# Substitutions in a nanobody modelled against Cmr5

The target was the CRISPR type III-B/RAMP module-associated protein Cmr5 from Actinomycetes, or possibly one domain of it.

Target sequence: MDQAMALAAKDMLPEKIGKELRTRYRQLPVMLHTAGLAATYAFVLSKRDDSALGTAYRKVADGIRKHIGDRALIGGRTHWGDDFELLEALAQANRSDYMRASAEIFALATWLSRLAEARFRDANADSGTAAGEPQPSGEETT

Starting nanobody, numbered sequentially along the chain: QVQLQESGGGLVQAGGSLRLSCAASGSISDNNPVGWYRQAPGKQREFVAISVHGRSVYAGSVKGRFTISRDNAKNTVYLQMNSLEPEDTAVYYCNVWVSGGQYWGQGTQVTVSA

A model of the two together, with the target as the first chain:
Amino acid sequence: MDQAMALAAKDMLPEKIGKELRTRYRQLPVMLHTAGLAATYAFVLSKRDDSALGTAYRKVADGIRKHIGDRALIGGRTHWGDDFELLEALAQANRSDYMRASAEIFALATWLSRLAEARFRDANADSGTAAGEPQPSGEETT
Amino acid sequence: QVQLQESGGGLVQAGGSLRLSCAASGSISDNNPVGWYRQAPGKQREFVAISVHGRSVYAGSVKGRFTISRDNAKNTVYLQMNSLEPEDTAVYYCNVWVSGGQYWGQGTQVTVSA
Repeated sequence: MDQAMALAAKDMLPEKIGKELRTRYRQLPVMLHTAGLAATYAFVLSKRDDSALGTAYRKVADGIRKHIGDRALIGGRTHWGDDFELLEALAQANRSDYMRASAEIFALATWLSRLAEARFRDANADSGTAAGEPQPSGEETT
Repeated sequence: QVQLQESGGGLVQAGGSLRLSCAASGSISDNNPVGWYRQAPGKQREFVAISVHGRSVYAGSVKGRFTISRDNAKNTVYLQMNSLEPEDTAVYYCNVWVSGGQYWGQGTQVTVSA
């Protein structure tokens, strides 16, 4: 389980992770805890575009859908026609399925945050960039 | 920073309707996910509805009875609640995602009597 989860998370990461992406990956488990799976998934879907950040969110959306399908977590289904069909299924899922999916996606997001941090630190192992501790941003993020 | 203020809650008889409003202090657009949540006494906060990119998604317990909508020109989000049942009794919160941040209102009480 942990090895499979870590591999799934690794597939969701871009090659380069700057300070902004690192911050966004760290926020995903927090969002899942505070807003829940359906709302967090909707947020991720809303942020997709052709920018580096939007592309990273696309990989997160794809990874969530793949994991839910591979594990048949919602209604025993392994496939959805698009991301909004999955969002609908999450919103209407029975409590047991939803709680299990939420727990697994939270674990996945936690691994994603850990791997993103490691990749960020490796790319910034220079002492000057390694001193780049998280700074409060001017933007409100959660 | 965005501040949110819910209104429109109150006491209503079962089978009745209420319309909740959530006024945002900053601009919102269809790219900003907006949502409604509720929390009944002794229960965890639960998802009710969300709107993003012109699409709306509802919890199964409210689908067909509740409608989320928004008026972006007024920076306001609505929840039309029809066919209310006592089980809908809760504090209702609005939620908006702007500039990568999540903001919550203070909540408005909805009480549905038998």

All structures and outcomes below were computed, and none was confirmed by experiment.

## The CDR2 and CDR3 loops

The first mutant, V98->K/Q102->V, altered two CDR3 residues of the starting binder, which had no reliable placement on the target and thus no assignable contacts. The prediction was essentially unchanged. The mutant could not be placed either, and the starting design remained the incumbent, the best design so far.

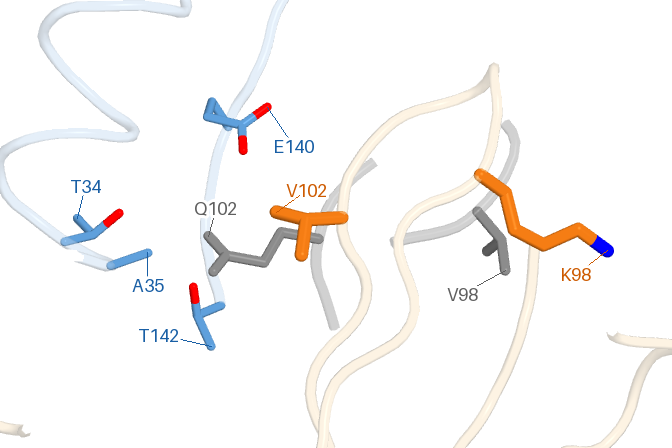
V98->K/Q102->V near target T34, A35, E140 and T142, with old side chains gray, new ones orange and target residues blue, as in all close-ups. The close-ups each come from a single predicted structure, whose polar contacts are dashed; some don't hold up in repeat predictions, and the text doesn't count them.

Y58->S/G101->D shortened a CDR2 side chain and added an acid to CDR3, both at sites without defined contacts. It came out level with the incumbent. S58 grazed target A91 and Q92, while D101 found no consistent partner.

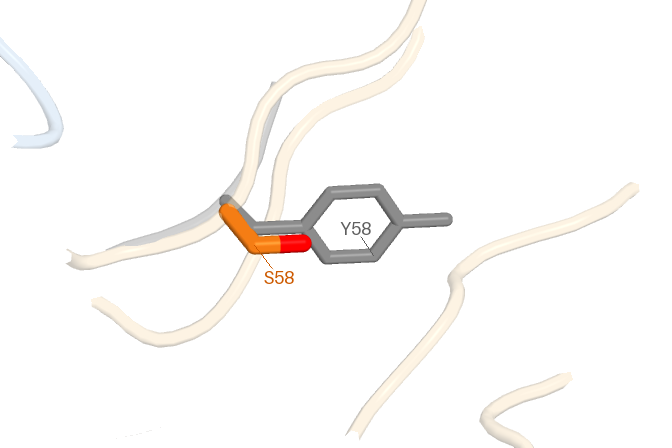
Y58->S, with no target residue near enough to be drawn.

I50->M/Q102->S put a flexible hydrophobic residue in CDR2 and a small polar one in CDR3, again with no known contacts to lose. The calculation showed no preference, and the binder's placement remained uncertain.

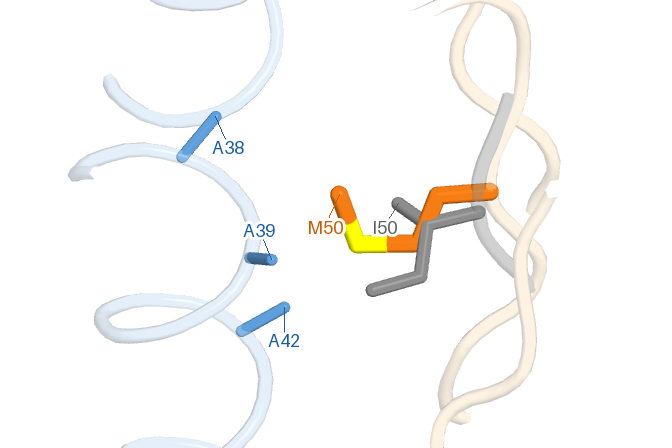
I50->M beside target A38, A39 and A42.

G101->Y/Y103->L added an aromatic ring at one unplaced CDR3 position and removed one at another. Predicted binding stayed about the same. No dependable binding mode emerged, so the starting design was retained.

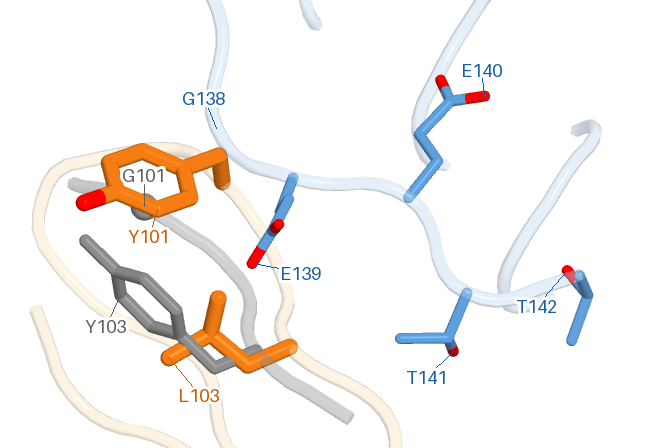
G101->Y/Y103->L near target residues G138 to T142.

## CDR1 and its neighboring loops

P33->V/H53->K replaced a CDR1 proline and a CDR2 histidine, neither of which had established contacts. This mutant was predicted to bind far more tightly and became the incumbent. The binder now settled on a helical surface, with V33 against target A42 and F43, and K53 against target S46. Valine plausibly suited that nonpolar patch, and removing proline may have freed the backbone, but the two substitutions could not be credited separately.

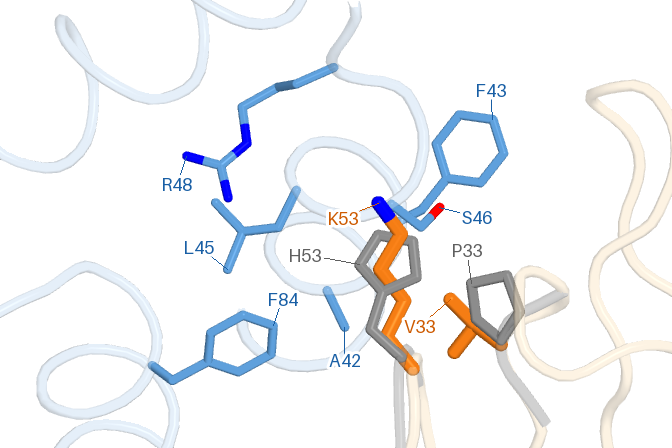
P33->V/H53->K among target A42, F43, S46 and F84.

V57->K/Q102->E changed a CDR2 valine that rested on target L87, E88 and A91, and a CDR3 glutamine that hydrogen-bonded to target T34. The calculation strongly disfavored it, and the binder lost its defined placement. Despite the nearby target E88, lysine may have put a charge where nonpolar packing was needed. Glutamate, unable to donate a side-chain hydrogen bond, could also have contributed.

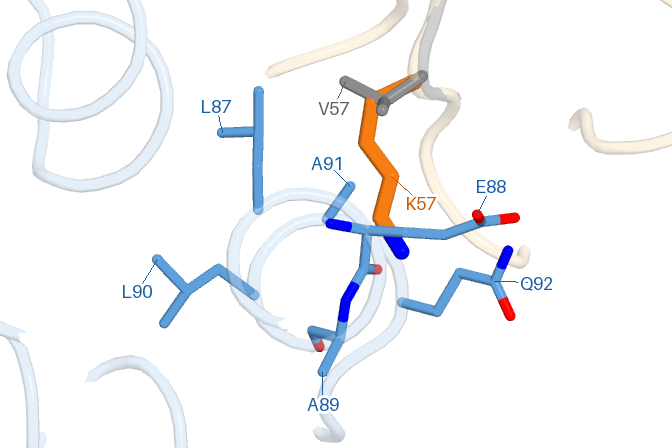
V57->K laid onto the incumbent's pose, beside target L87, E88 and A91.

In V33->L/W97->V, the outgoing valine touched target A42 and F43, and the CDR3 tryptophan spanned target M31, A35, A39 and F43. The mutant came out behind in the prediction. L33 kept both partners, whereas V97 reached only F43. Valine was probably too short to cover the hydrophobic patch, although a cost from L33 could not be excluded.

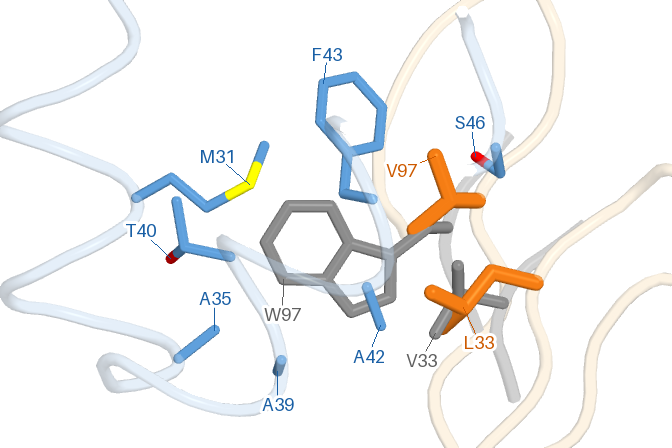
V33->L/W97->V facing target M31, A35, A39, A42 and F43.

V33->I/V57->I added one carbon to each of two valines, the first lying against target A42 and F43, the second against target L87, E88 and A91. Much weaker binding was predicted, and no reliable pose remained. Because the chemistry hardly changed, at least one site probably had a strict shape requirement.

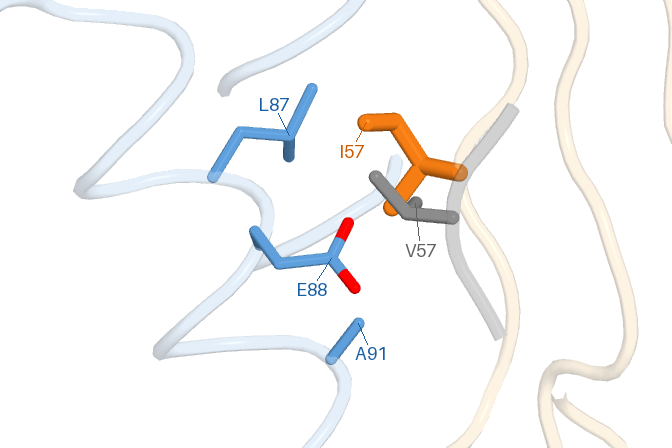
V57->I next to target L87, E88 and A91.

V33->G/R55->H removed the side chain facing target A42 and F43 and replaced a CDR2 arginine that leaned on target F84. It fell far behind in the prediction and could not be placed with confidence. Glycine offered no side chain for packing, and histidine lacked arginine's reach, so either might have been responsible.

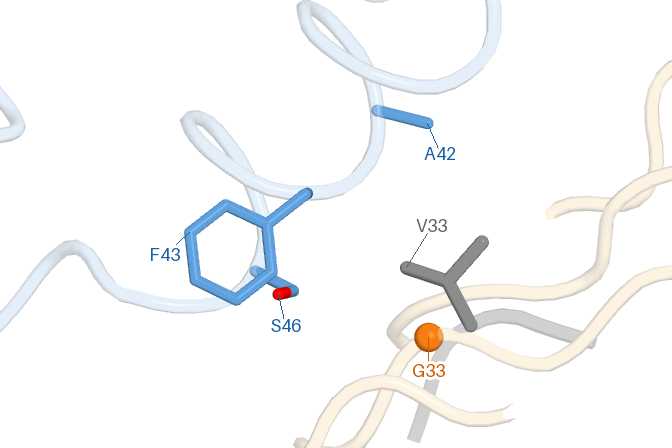
V33->G opposite target A42, F43 and S46.

V33->Y/V52->I enlarged both the valine on target A42 and F43 and a CDR2 valine on target S46. This pair was heavily disfavored by the calculation. I52 still met S46, but Y33 retained only A42. Binder I50 also lost target A38, and binder V57 lost target E88 and A91, suggesting that the added bulk had displaced CDR2.

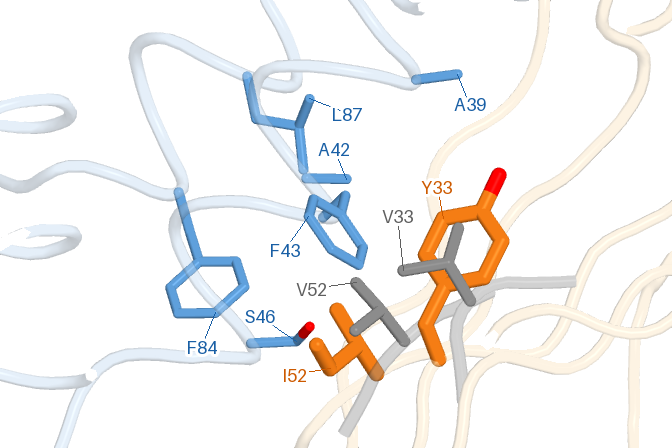
V33->Y/V52->I among target A42, F43, S46 and F84.

V52->I/Y58->Q changed the valine on target S46 and a tyrosine that only brushed target A91 and Q92. The prediction barely moved, and the incumbent stood. I52 touched target A42 as well as S46, and Q58 remained peripheral. Binder G60 gained a backbone-to-backbone hydrogen bond with target A91, while binder K63 lost its salt bridge to target E88. The tolerance of I52 here pointed to Y33 as the likelier liability in the preceding mutant.

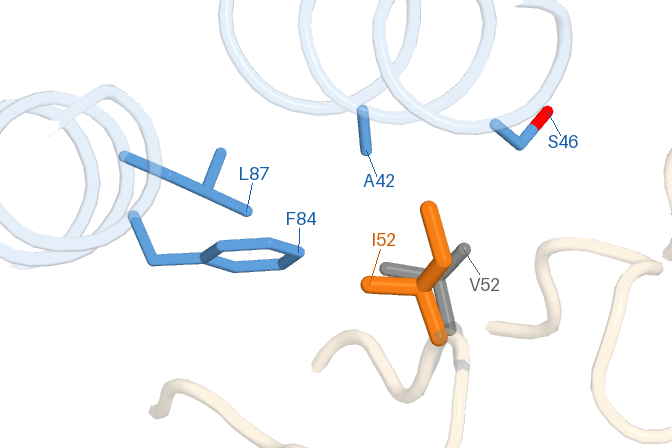
V52->I beside target A42, S46, F84 and L87.

V33->Y/W97->L altered both residues that shared target F43, the valine also touching target A42 and the tryptophan target M31, A35 and A39. The mutant was predicted to bind far more weakly. Y33 held only A42, L97 held only F43, and binder K63 no longer paired with target E88. The tyrosine may have kept the surfaces from closing, though leucine's own effect was unresolved.

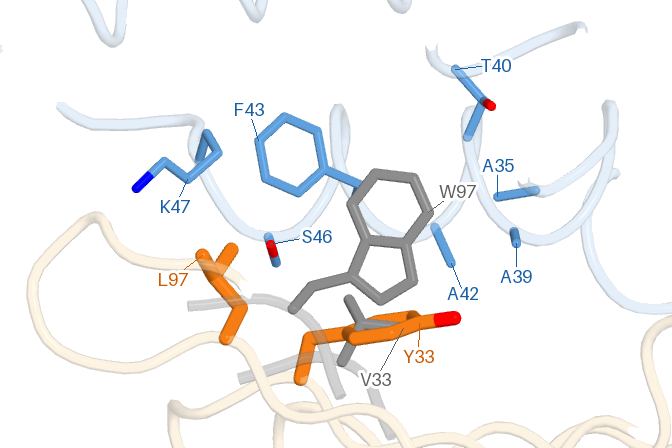
V33->Y/W97->L facing target A35, A39, A42 and F43.

## The loops facing target S46, F84 and M31

K53->R/R55->S changed the CDR2 residues lying against target S46 and F84, respectively. It came out far behind in the prediction, with no well-defined pose. Arginine preserved the charge at 53, whereas serine removed the long side chain at 55. Loss of the F84 contact was a plausible cause, consistent with the earlier H55 mutant, but neither substitution was tested alone.

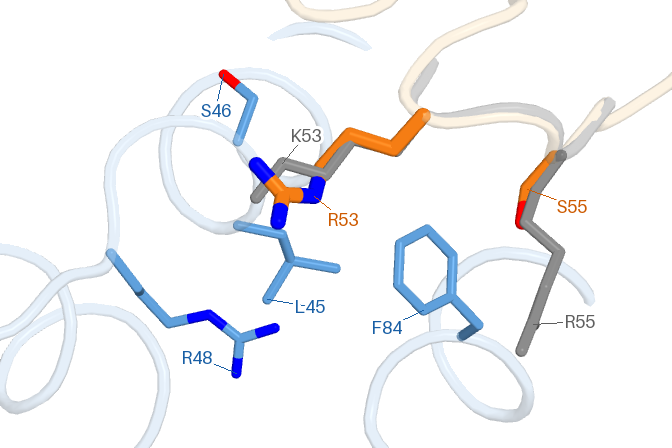
K53->R/R55->S laid onto the incumbent's pose, near target S46, R48 and F84.

W97->L/S99->D replaced the tryptophan covering target M31, A35, A39 and F43, along with a CDR3 serine that had no lasting contact. The calculation strongly favored this mutant, which became the incumbent. L97 kept all of the tryptophan's partners, and D99 lay against target R24 and formed salt bridges with target R24 and K47. Elsewhere in the binder, Y37 met target A35, R45 hydrogen-bonded to the backbone of target T34, and the Y58 backbone bonded to target Q92.

Charge complementarity at 99 was an attractive explanation, although the smaller leucine may also have allowed a closer fit. Its full coverage here suggested that Y33 had caused its poor contact earlier.

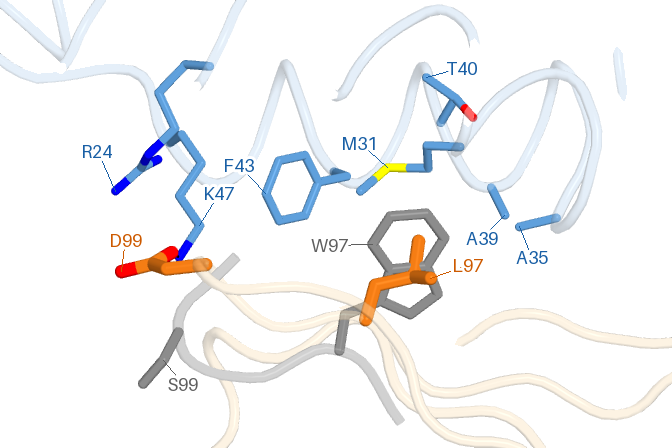
W97->L/S99->D among target R24, M31, A35, A39, F43 and K47.

K53->T/L97->Y exchanged a lysine that now both touched target S46 and hydrogen-bonded to its backbone, and the leucine on target M31, A35, A39 and F43. Predicted binding weakened sharply. T53 only skimmed target S46 and F84, and Y97 lost both alanines. Binder D99 lost its packing with target R24 and its salt bridge to target K47, and the bond between binder Y58 and target Q92 disappeared. Since the larger tryptophan had fitted, tyrosine's shape or hydroxyl was more suspect than its size, and T53 may have shared the cost.

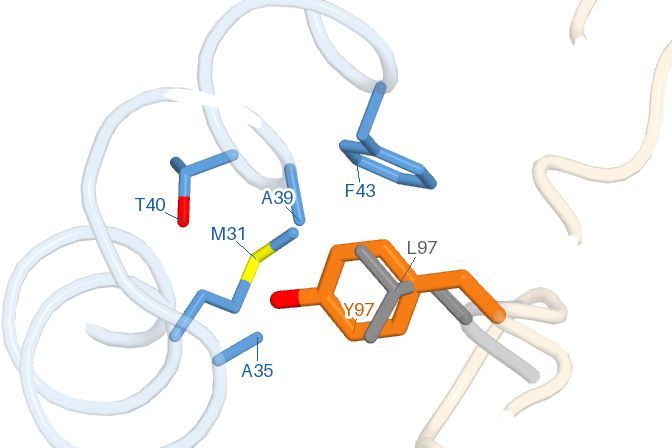
L97->Y against target M31, A35, A39 and F43.

## The margins of the interface

Y58->F/G100->A modified a tyrosine bonded through its backbone to target Q92 and a CDR3 glycine in faint contact with target Q27. The calculation neither favored nor disfavored it. F58 kept the bond, which required no hydroxyl, and A100 stayed marginal. Binder K53 lost its hydrogen bond to target S46, and binder W104 its contact with target A35, without evident net cost.

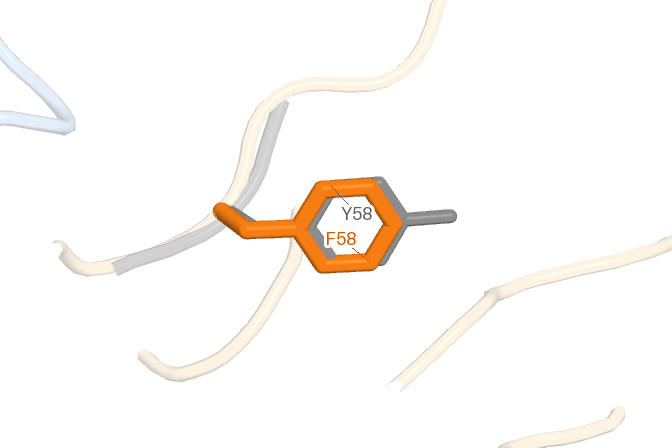
Y58->F, with no target residue within drawing range.

N31->D/G100->M changed a CDR1 asparagine that grazed target S46 and the glycine near target Q27. It finished about even in the prediction and was not carried forward. D31 remained peripheral, while M100 reached target T23 and R24. The new contacts did not explain the unchanged result, though exposed packing at a rim often contributes little.

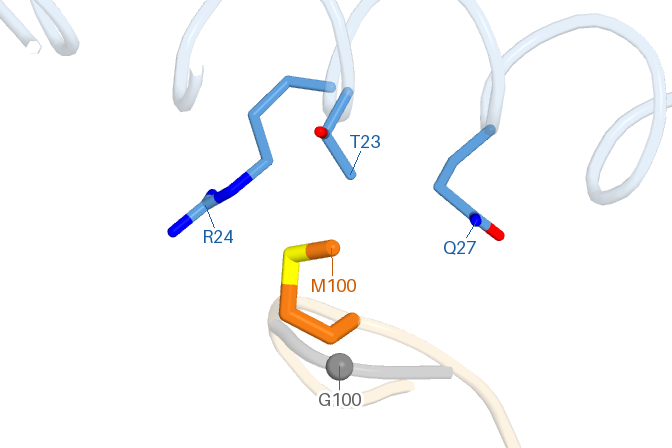
G100->M beside target T23, R24 and Q27.

K53->N/Q102->V replaced the residues hydrogen-bonded to the target S46 backbone and to target T34. The mutant was predicted to bind about as tightly as the incumbent, which stood. N53 made only slight contact with S46, V102 settled against target M31 and A35, and the binder D99 backbone bonded to target Q27. Binder K63 and W104 lost target E88 and A35, respectively. Either the gains offset the losses, or the lost contacts had mattered little.

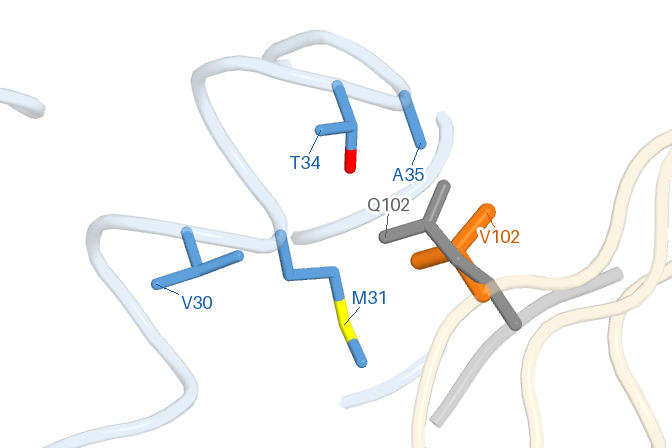
Q102->V near target V30, M31, T34 and A35.

## The helical face of Cmr5

The best design overall carried P33->V/H53->K/W97->L/S99->D. It had a confidently modelled interface and was predicted to bind far more tightly than the starting nanobody.

Final sequence: QVQLQESGGGLVQAGGSLRLSCAASGSISDNNVVGWYRQAPGKQREFVAISVKGRSVYAGSVKGRFTISRDNAKNTVYLQMNSLEPEDTAVYYCNVLVDGGQYWGQGTQVTVSA

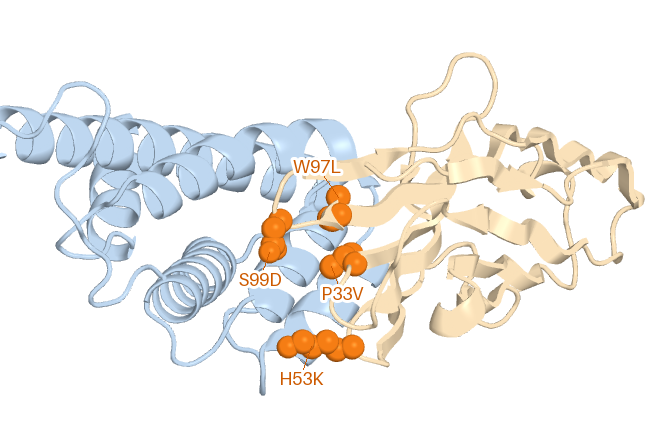
The final complex, with the target pale blue, the binder pale orange and the side chains that differ from the start as orange spheres.

The predictions favored compact hydrophobic side chains over the target's alanine-rich center: valine at binder position 33 against A42 and F43, and leucine at 97 across M31, A35, A39 and F43. They also favored keeping binder V57 against target F84, L87, E88 and A91, and the long binder R55 against target F84. Binder I50 covered target A38 and A39, with support from framework residues Y37, F47 and W104 on target A35 and A91. At the edge, the favored design placed an acid, D99, between target R24 and K47.

Binder positions 31, 52, 58, 100 and 102 tolerated some variation. Lysine at 53 belonged to the best design, but asparagine was accepted alongside V102, and the salt bridge from binder K63 to target E88 appeared dispensable.

The calculation disfavored every mutant that replaced V33, R55 or V57, with the clearest evidence against tyrosine at 33, as well as those carrying valine or tyrosine at 97. Because all substitutions came in pairs, these assignments remained inferences. Overall, the predictions favored a closely fitted nonpolar center with complementary charge beside it, and gave no clear reward for extra contacts at the rim.